How does a nanobody grip a surface where greasy and aromatic side chains lie among charged ones? Covering the former frees them from water, while covering the latter costs energy unless they find polar partners. That is the problem posed by this site on a bacterial DUF1989 domain-containing protein.

The target: MTTRSIEIPHASARRVELATGDRLRVATPDGAQGGDLSFPGFDQALTRNVNGWERYGRPVMAFHADPGMRLYDGEGEPVLHVVACVGAGRNDVVMPGCYRELYADGRPGCRDLIAAALGLERRELTGMLSFFVSSRATDDWYDALSASQIAPGDSLVLEALRPTAVAISACPDTEIPGWRPGALLAEVTRG

The starting nanobody: EVQLVESGGGLVQPGGSLRLSCAASGRTIRSFNMAWFRQAPGQEREFVAGIDSFFGKTLYADSVRGRFTNSRDNSKNTLYLQMNSLRAEDTAVYYCAAIPALRSGEIVDSGYIDYWGQGTLVTVSS

The predicted pose of the binder on its target:
Amino acid sequence: MTTRSIEIPHASARRVELATGDRLRVATPDGAQGGDLSFPGFDQALTRNVNGWERYGRPVMAFHADPGMRLYDGEGEPVLHVVACVGAGRNDVVMPGCYRELYADGRPGCRDLIAAALGLERRELTGMLSFFVSSRATDDWYDALSASQIAPGDSLVLEALRPTAVAISACPDTEIPGWRPGALLAEVTRG
Amino acid sequence: EVQLVESGGGLVQPGGSLRLSCAASGRTIRSFNMAWFRQAPGQEREFVAGIDSFFGKTLYADSVRGRFTNSRDNSKNTLYLQMNSLRAEDTAVYYCAAIPALRSGEIVDSGYIDYWGQGTLVTVSS
């Protein structure tokens, strides 16, 4: 079994290539950094809809990326499988990823970083998995960015269901409660 | 559905001030990301200022930062744009724009906008 590790500095993104059966572990060694993950064609809305029907018998607006759930492309094909979530932090497929215009100093956001890593334009990103942060929707309100519960060594493990590139960003946002600038660790284990 | 109606446009001299209002109806604006865009003749609509409820941030185009203030009053279901130190290049039709906060998208990109107002003309001239 071969494992390859990549450090992702704060405010950067890295691309990994996964073959079918490979596992990707994303971790926050210091317990302070969250971020986003995407792959070409990831359809966030379809992913919420399919998992909602499978687990609850109806579409759901809010969706945490819990073990057993799958992430889909826009054709409805499963691409990644959520294998494990370690820690009390939440992960979701609701948040769109931050973008450059949110920052007064002009730093690139996760959408900018991930698009560049995948060789896409930012507008082509149609989905994000946001890790170590969560959102909650009600009928008439949206509480974004509940992230204060992460701890050192928290992690998310995904398995590739087909060959795909995956980009992972360490979010440049420094204002989310509980986050501090730090690095993420990405580990790919060949299946 | 939400309906957006802008008001407060008019003629003003350079260096003057103007306050635009965008009254929303049908749904509470709390659940939306909202913005002002503007369009000068022969130009594409451009982002001016916005409130991204998703990230809890107020945004400004570089050309208006420090001069314009974007705000909202949820009890009146209204978005405001206070425009100070107006310049001739601020002359445009100003549009109120909204996208549901839970829809993936960027309030700064006109292609993501689901709801537009009819526009209000601001003319800055001597």

Residues are numbered sequentially along each chain, not by an antibody scheme. Every structure and every change in binding here is predicted, not measured.

Q: Do V108P and S110A together compromise binding?

A: Yes, predicted binding is compromised, so the starting nanobody remains the working design. In the binder's CDR3, V108 rests against target Y99 and E101, while S110 has no steady partner. The new design cannot be placed reliably. Proline may distort the loop, but neither change is tested alone.

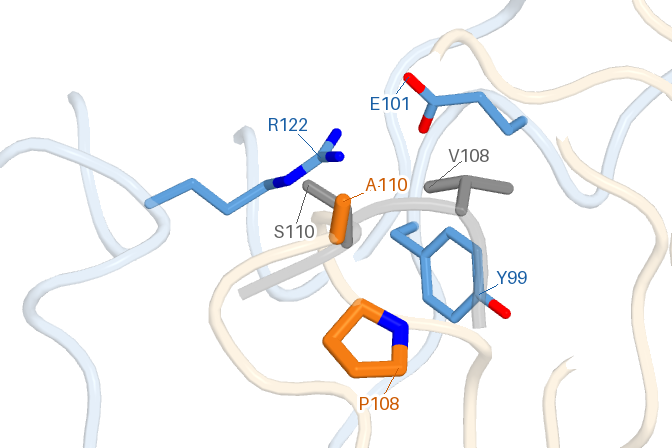
V108P and S110A overlaid on the earlier pose near target Y99, E101 and R122, with old side chains gray, new ones orange and target residues blue. In every panel, a dashed line is a polar contact in that particular model; some don't hold up in repeat predictions, and the text doesn't count them.

Q: Could you say whether A101P is a favourable change?

A: No, it is predicted to be unfavourable and is dropped. Binder A101, in CDR3, has no steady contact to lose, yet the pose becomes uncertain. Proline's rigid backbone may not suit this loop.

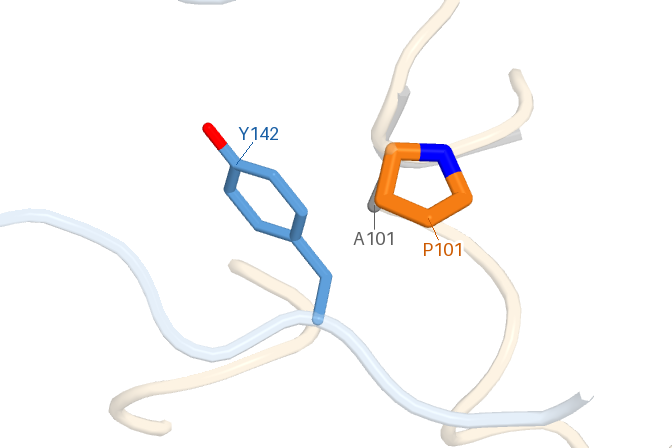
A101P overlaid on the earlier pose near target Y142.

Q: What do R30I and S104M do to binding?

A: They weaken predicted binding, and neither is kept. Binder R30 in CDR1 lies against target W141, and S104 in CDR3 hydrogen-bonds to target Q44. Methionine cannot replace that hydroxyl, but with two changes and no dependable pose, the cause stays open.

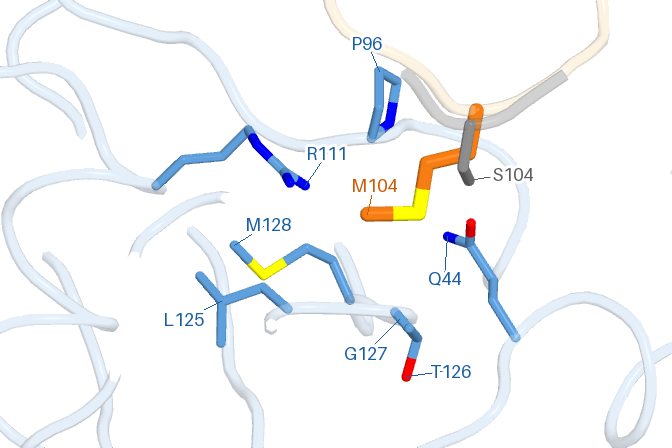
S104M overlaid on the earlier pose near target Q44, P96 and R111.

Q: What happens when the binder carries F54I and G105S?

A: Predicted binding improves, and both enter the working design. In CDR2, F54 covers target V94, M95, P96 and Y142, whereas I54 keeps only M95. In CDR3, G105 grazes target P96, and S105 grazes R111 instead. Binder K57 gains a salt bridge to target D173, and packing against target Y99 passes from binder E106 and V108 to D52 and L59. This design alone cannot show which change helps.

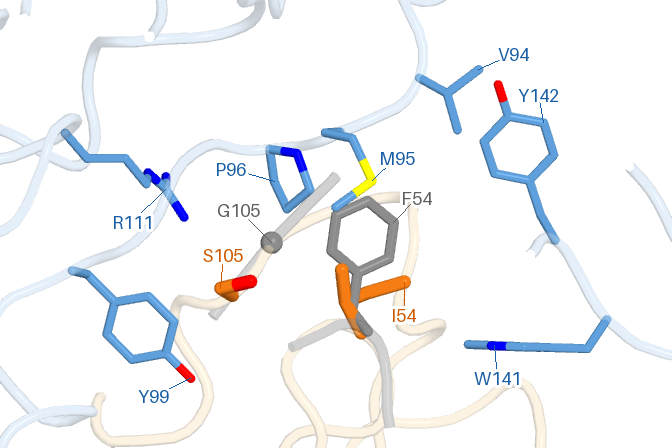
F54I and G105S with target V94, M95, P96, R111 and Y142.

Q: Does the binder change L102G compromise binding?

A: Yes, severely in the prediction, so leucine stays. This CDR3 residue leans on target V94, and with glycine no clear pose emerges. Losing a hydrophobic side chain and loosening the backbone may both matter.

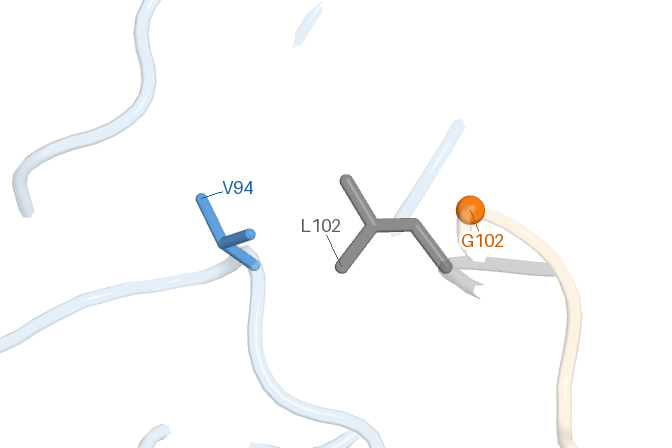
Binder L102G overlaid on the earlier pose near target V94.

Q: Is V108R a favourable change?

A: No, it is computed to be strongly unfavourable and is discarded. Binder V108 sits against target E101, which might seem a natural partner for arginine, but the design has no reliable placement. A long, charged side chain may simply not fit.

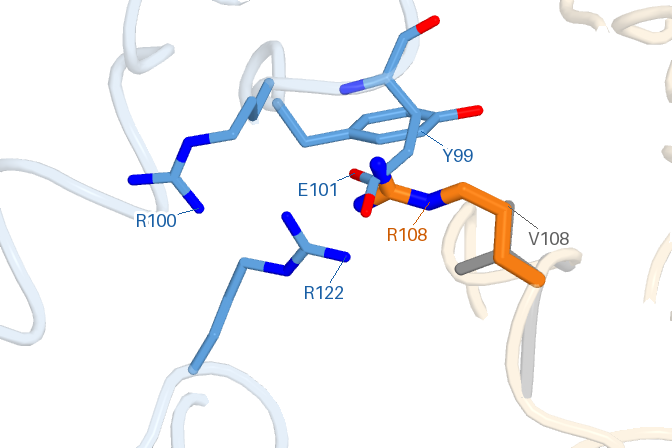
V108R overlaid on the earlier pose near target Y99, R100, E101 and R122.

Q: What does S31K do to binding?

A: Nothing notable; predicted binding holds steady, and S31 stays. This CDR1 serine only brushes target W141. Lysine lies against target D140 and W141 and forms a salt bridge with D140, while binder L102 also reaches W141. The cost of stripping water from the charges may cancel the gain.

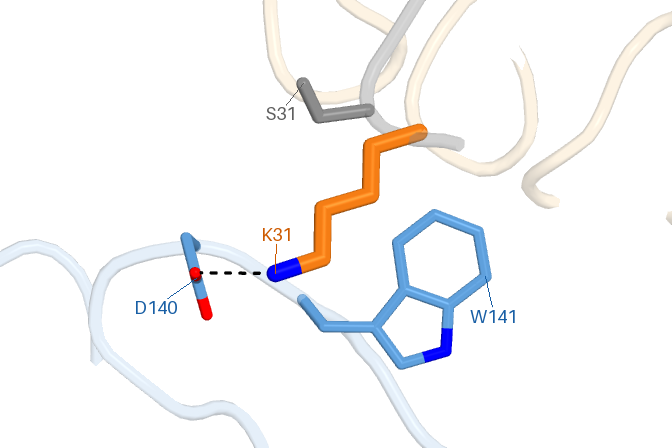
S31K with target D140 and W141.

Q: What happens when the binder carries I54F?

A: Modelled binding improves, and phenylalanine returns to the working design. Where isoleucine meets only target M95, the ring also spans V94, P96, W141 and Y142. Target W141 gains packing from binder S31 and A101 and a hydrogen bond from the backbone of binder S53, though binder D109 loses its salt bridge to target R123.

Only G105S now separates the working design from the start, which suggests that serine accounts for the earlier gain. Its faint contact does not explain why.

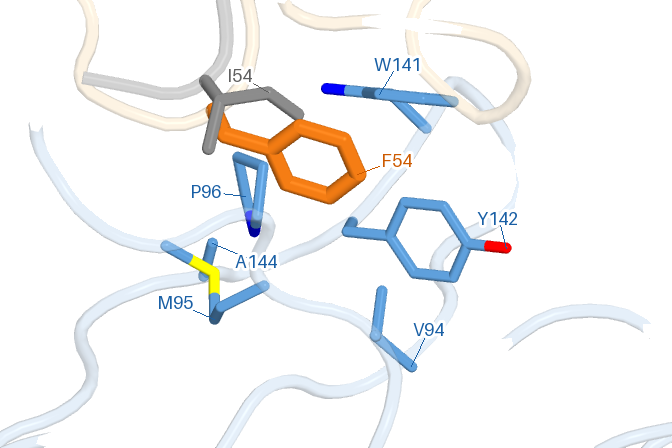
I54F with target V94, M95, P96, W141 and Y142.

Q: Does F54L compromise binding?

A: No, predicted binding is about the same, and the working design keeps F54. Leucine retains only target M95 and W141. Binder R65, in the framework, picks up target A104, while binder D52 and A101 lose their packing against target L102 and W141, respectively. A ring therefore seems dispensable, and isoleucine may fare worse than phenylalanine because it branches close to the backbone.

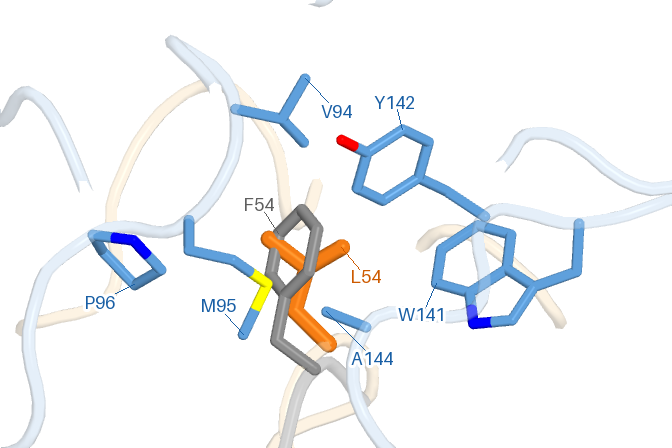
F54L with target V94, M95, P96, W141 and Y142.

Q: Could you say whether F55L with A101M is favourable?

A: No, the pair is predicted to be highly unfavourable and is left behind. In CDR2, F55 nestles against target M95 through Y99, L102 and L145, while binder A101 touches target W141. The new pose is uncertain. Losing such a well-surrounded ring is a plausible cause, but methionine could also contribute.

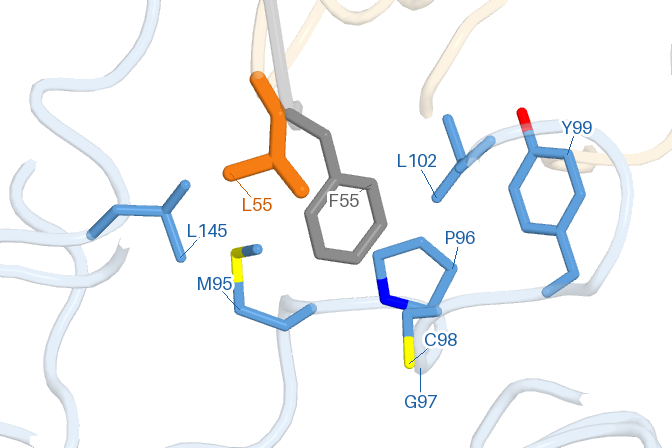
F55L overlaid on the earlier pose near target M95 through Y99, L102 and L145.

Q: What does K57H do to binding?

A: It greatly weakens predicted binding, so lysine stays. K57, in CDR2, lies along target L102 and forms salt bridges with target D173 and E175. Histidine yields no trustworthy pose. Being shorter and mostly uncharged, it probably cannot serve that acidic pair.

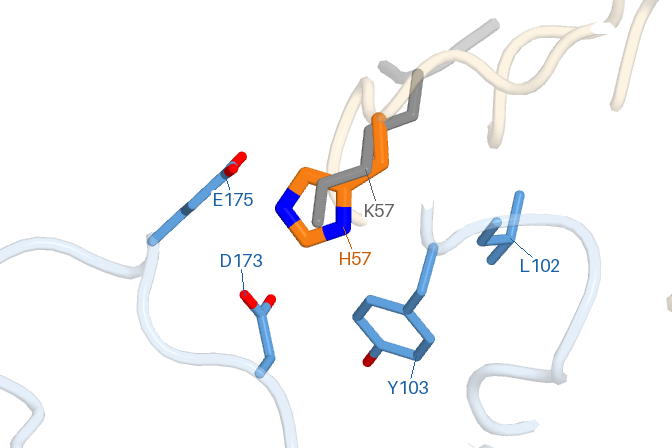
K57H with target L102, Y103, D173 and E175.

Q: What happens when the binder carries D109S and Y112L?

A: Computed binding deteriorates sharply, and both are dropped. These CDR3 residues meet target R123, D109 lightly and Y112 more fully. Removing both a negative charge and an aromatic ring may leave that arginine poorly partnered, though the pose is unresolved and the two effects cannot be separated.

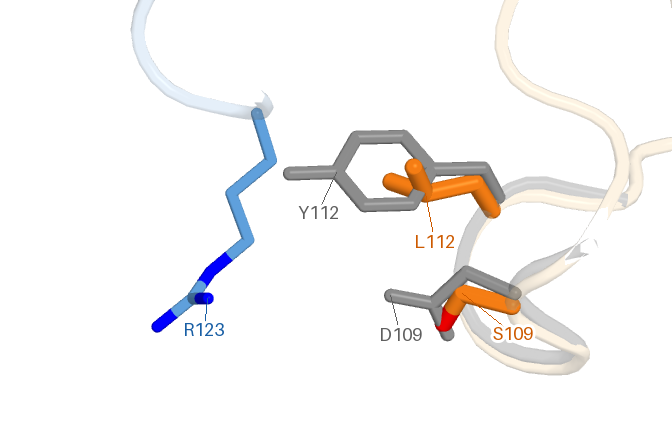
D109S and Y112L overlaid on the earlier pose near target R123.

Q: Does G56R compromise binding?

A: It doesn't; it strengthens predicted binding and joins the working design. Glycine at this CDR2 position has no steady contact, whereas arginine hydrogen-bonds to the backbone of target Y142. That added reach appears to outweigh the loss of packing between binder R30 and target W141.

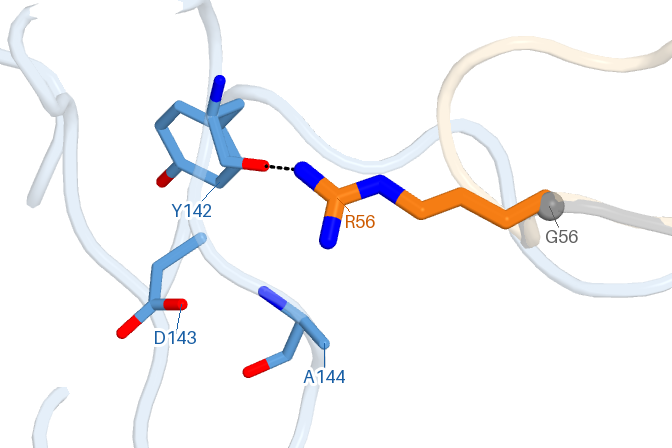
G56R with target Y142, D143 and A144.

Q: Is L59N a favourable change?

A: No, it is predicted to be very unfavourable, and leucine remains. L59, in CDR2, rests on target Y99, E101 and L102. With asparagine the binder cannot be placed with confidence, perhaps because a polar amide is a poor cover for the carbon surfaces of those side chains.

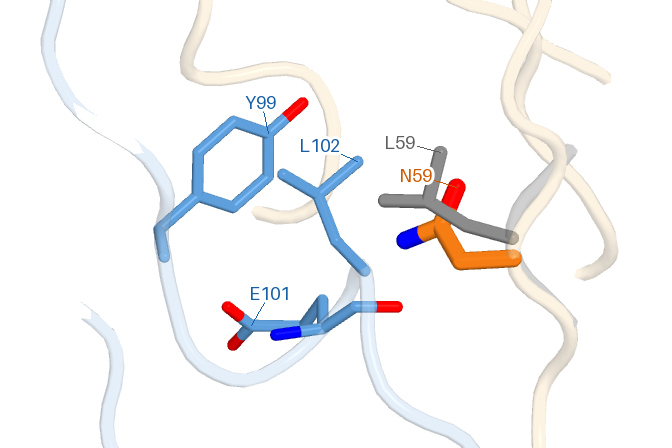
L59N overlaid on the earlier pose near target Y99, E101 and L102.

Q: What happens when the binder carries A101L?

A: Binding is expected to improve, and the change is kept. Alanine touches only target W141, while leucine also reaches Y142. Binder S104 and the backbone of binder L102 gain hydrogen bonds to target R48, and binder S31 shifts from target W141 to D140. Binder F54 loses target W141, and F55 loses target Y99. Leucine probably fills the space beside the two rings without proline's backbone constraint. Methionine, tried only alongside F55L, cannot be judged separately.

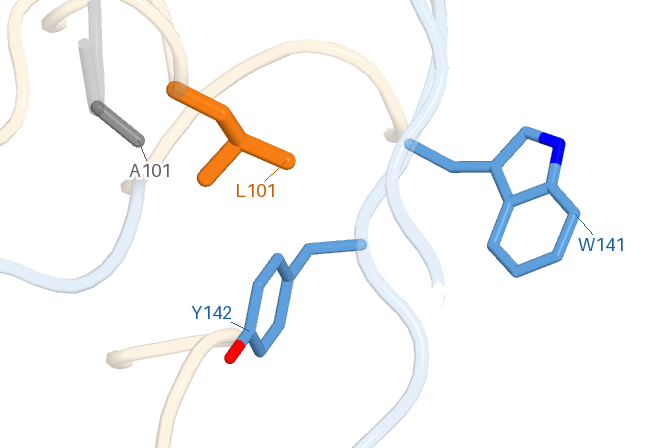
A101L with target W141 and Y142.

The best design carries G56R, A101L and G105S, and is predicted to bind far better than the start, with a confidently modelled interface.

Its sequence: EVQLVESGGGLVQPGGSLRLSCAASGRTIRSFNMAWFRQAPGQEREFVAGIDSFFRKTLYADSVRGRFTNSRDNSKNTLYLQMNSLRAEDTAVYYCAAIPLLRSSEIVDSGYIDYWGQGTLVTVSS

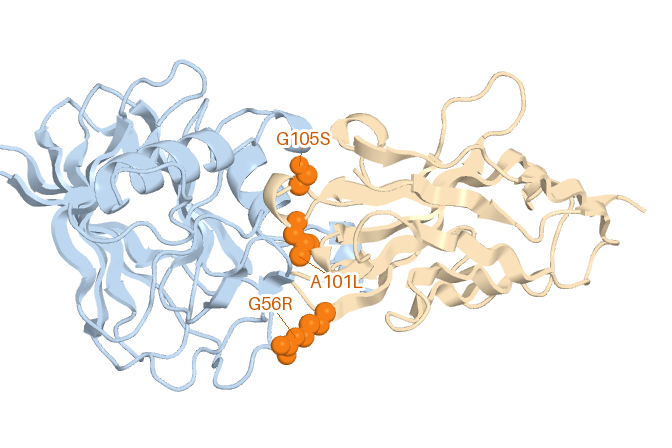
The final complex, with the target pale blue, the binder pale orange and the side chains from G56R, A101L and G105S as orange spheres.

Q: What does this target want from a binder?

A: The predictions favour a hydrophobic centre with matched charges around it. In CDR2, that means phenylalanine or leucine at 54 against target M95, probably phenylalanine at 55, and leucine at 59 against target Y99 and L102. Long, positive side chains suit 56 and 57, which in the final model form salt bridges with target D143 and E175.

In CDR3, they favour leucine at 101 beside target W141 and Y142, leucine at 102, serine at 105 and compact valine at 108. Binder E106, never changed, pairs with target R111 and R122, while binder D109 and Y112, tested only together, attend to target R123.

The predictions argue against proline at binder position 101, glycine at 102, arginine at 108, histidine at 57 and asparagine at 59. An extra salt bridge, like the one from binder K31, need not improve predicted binding.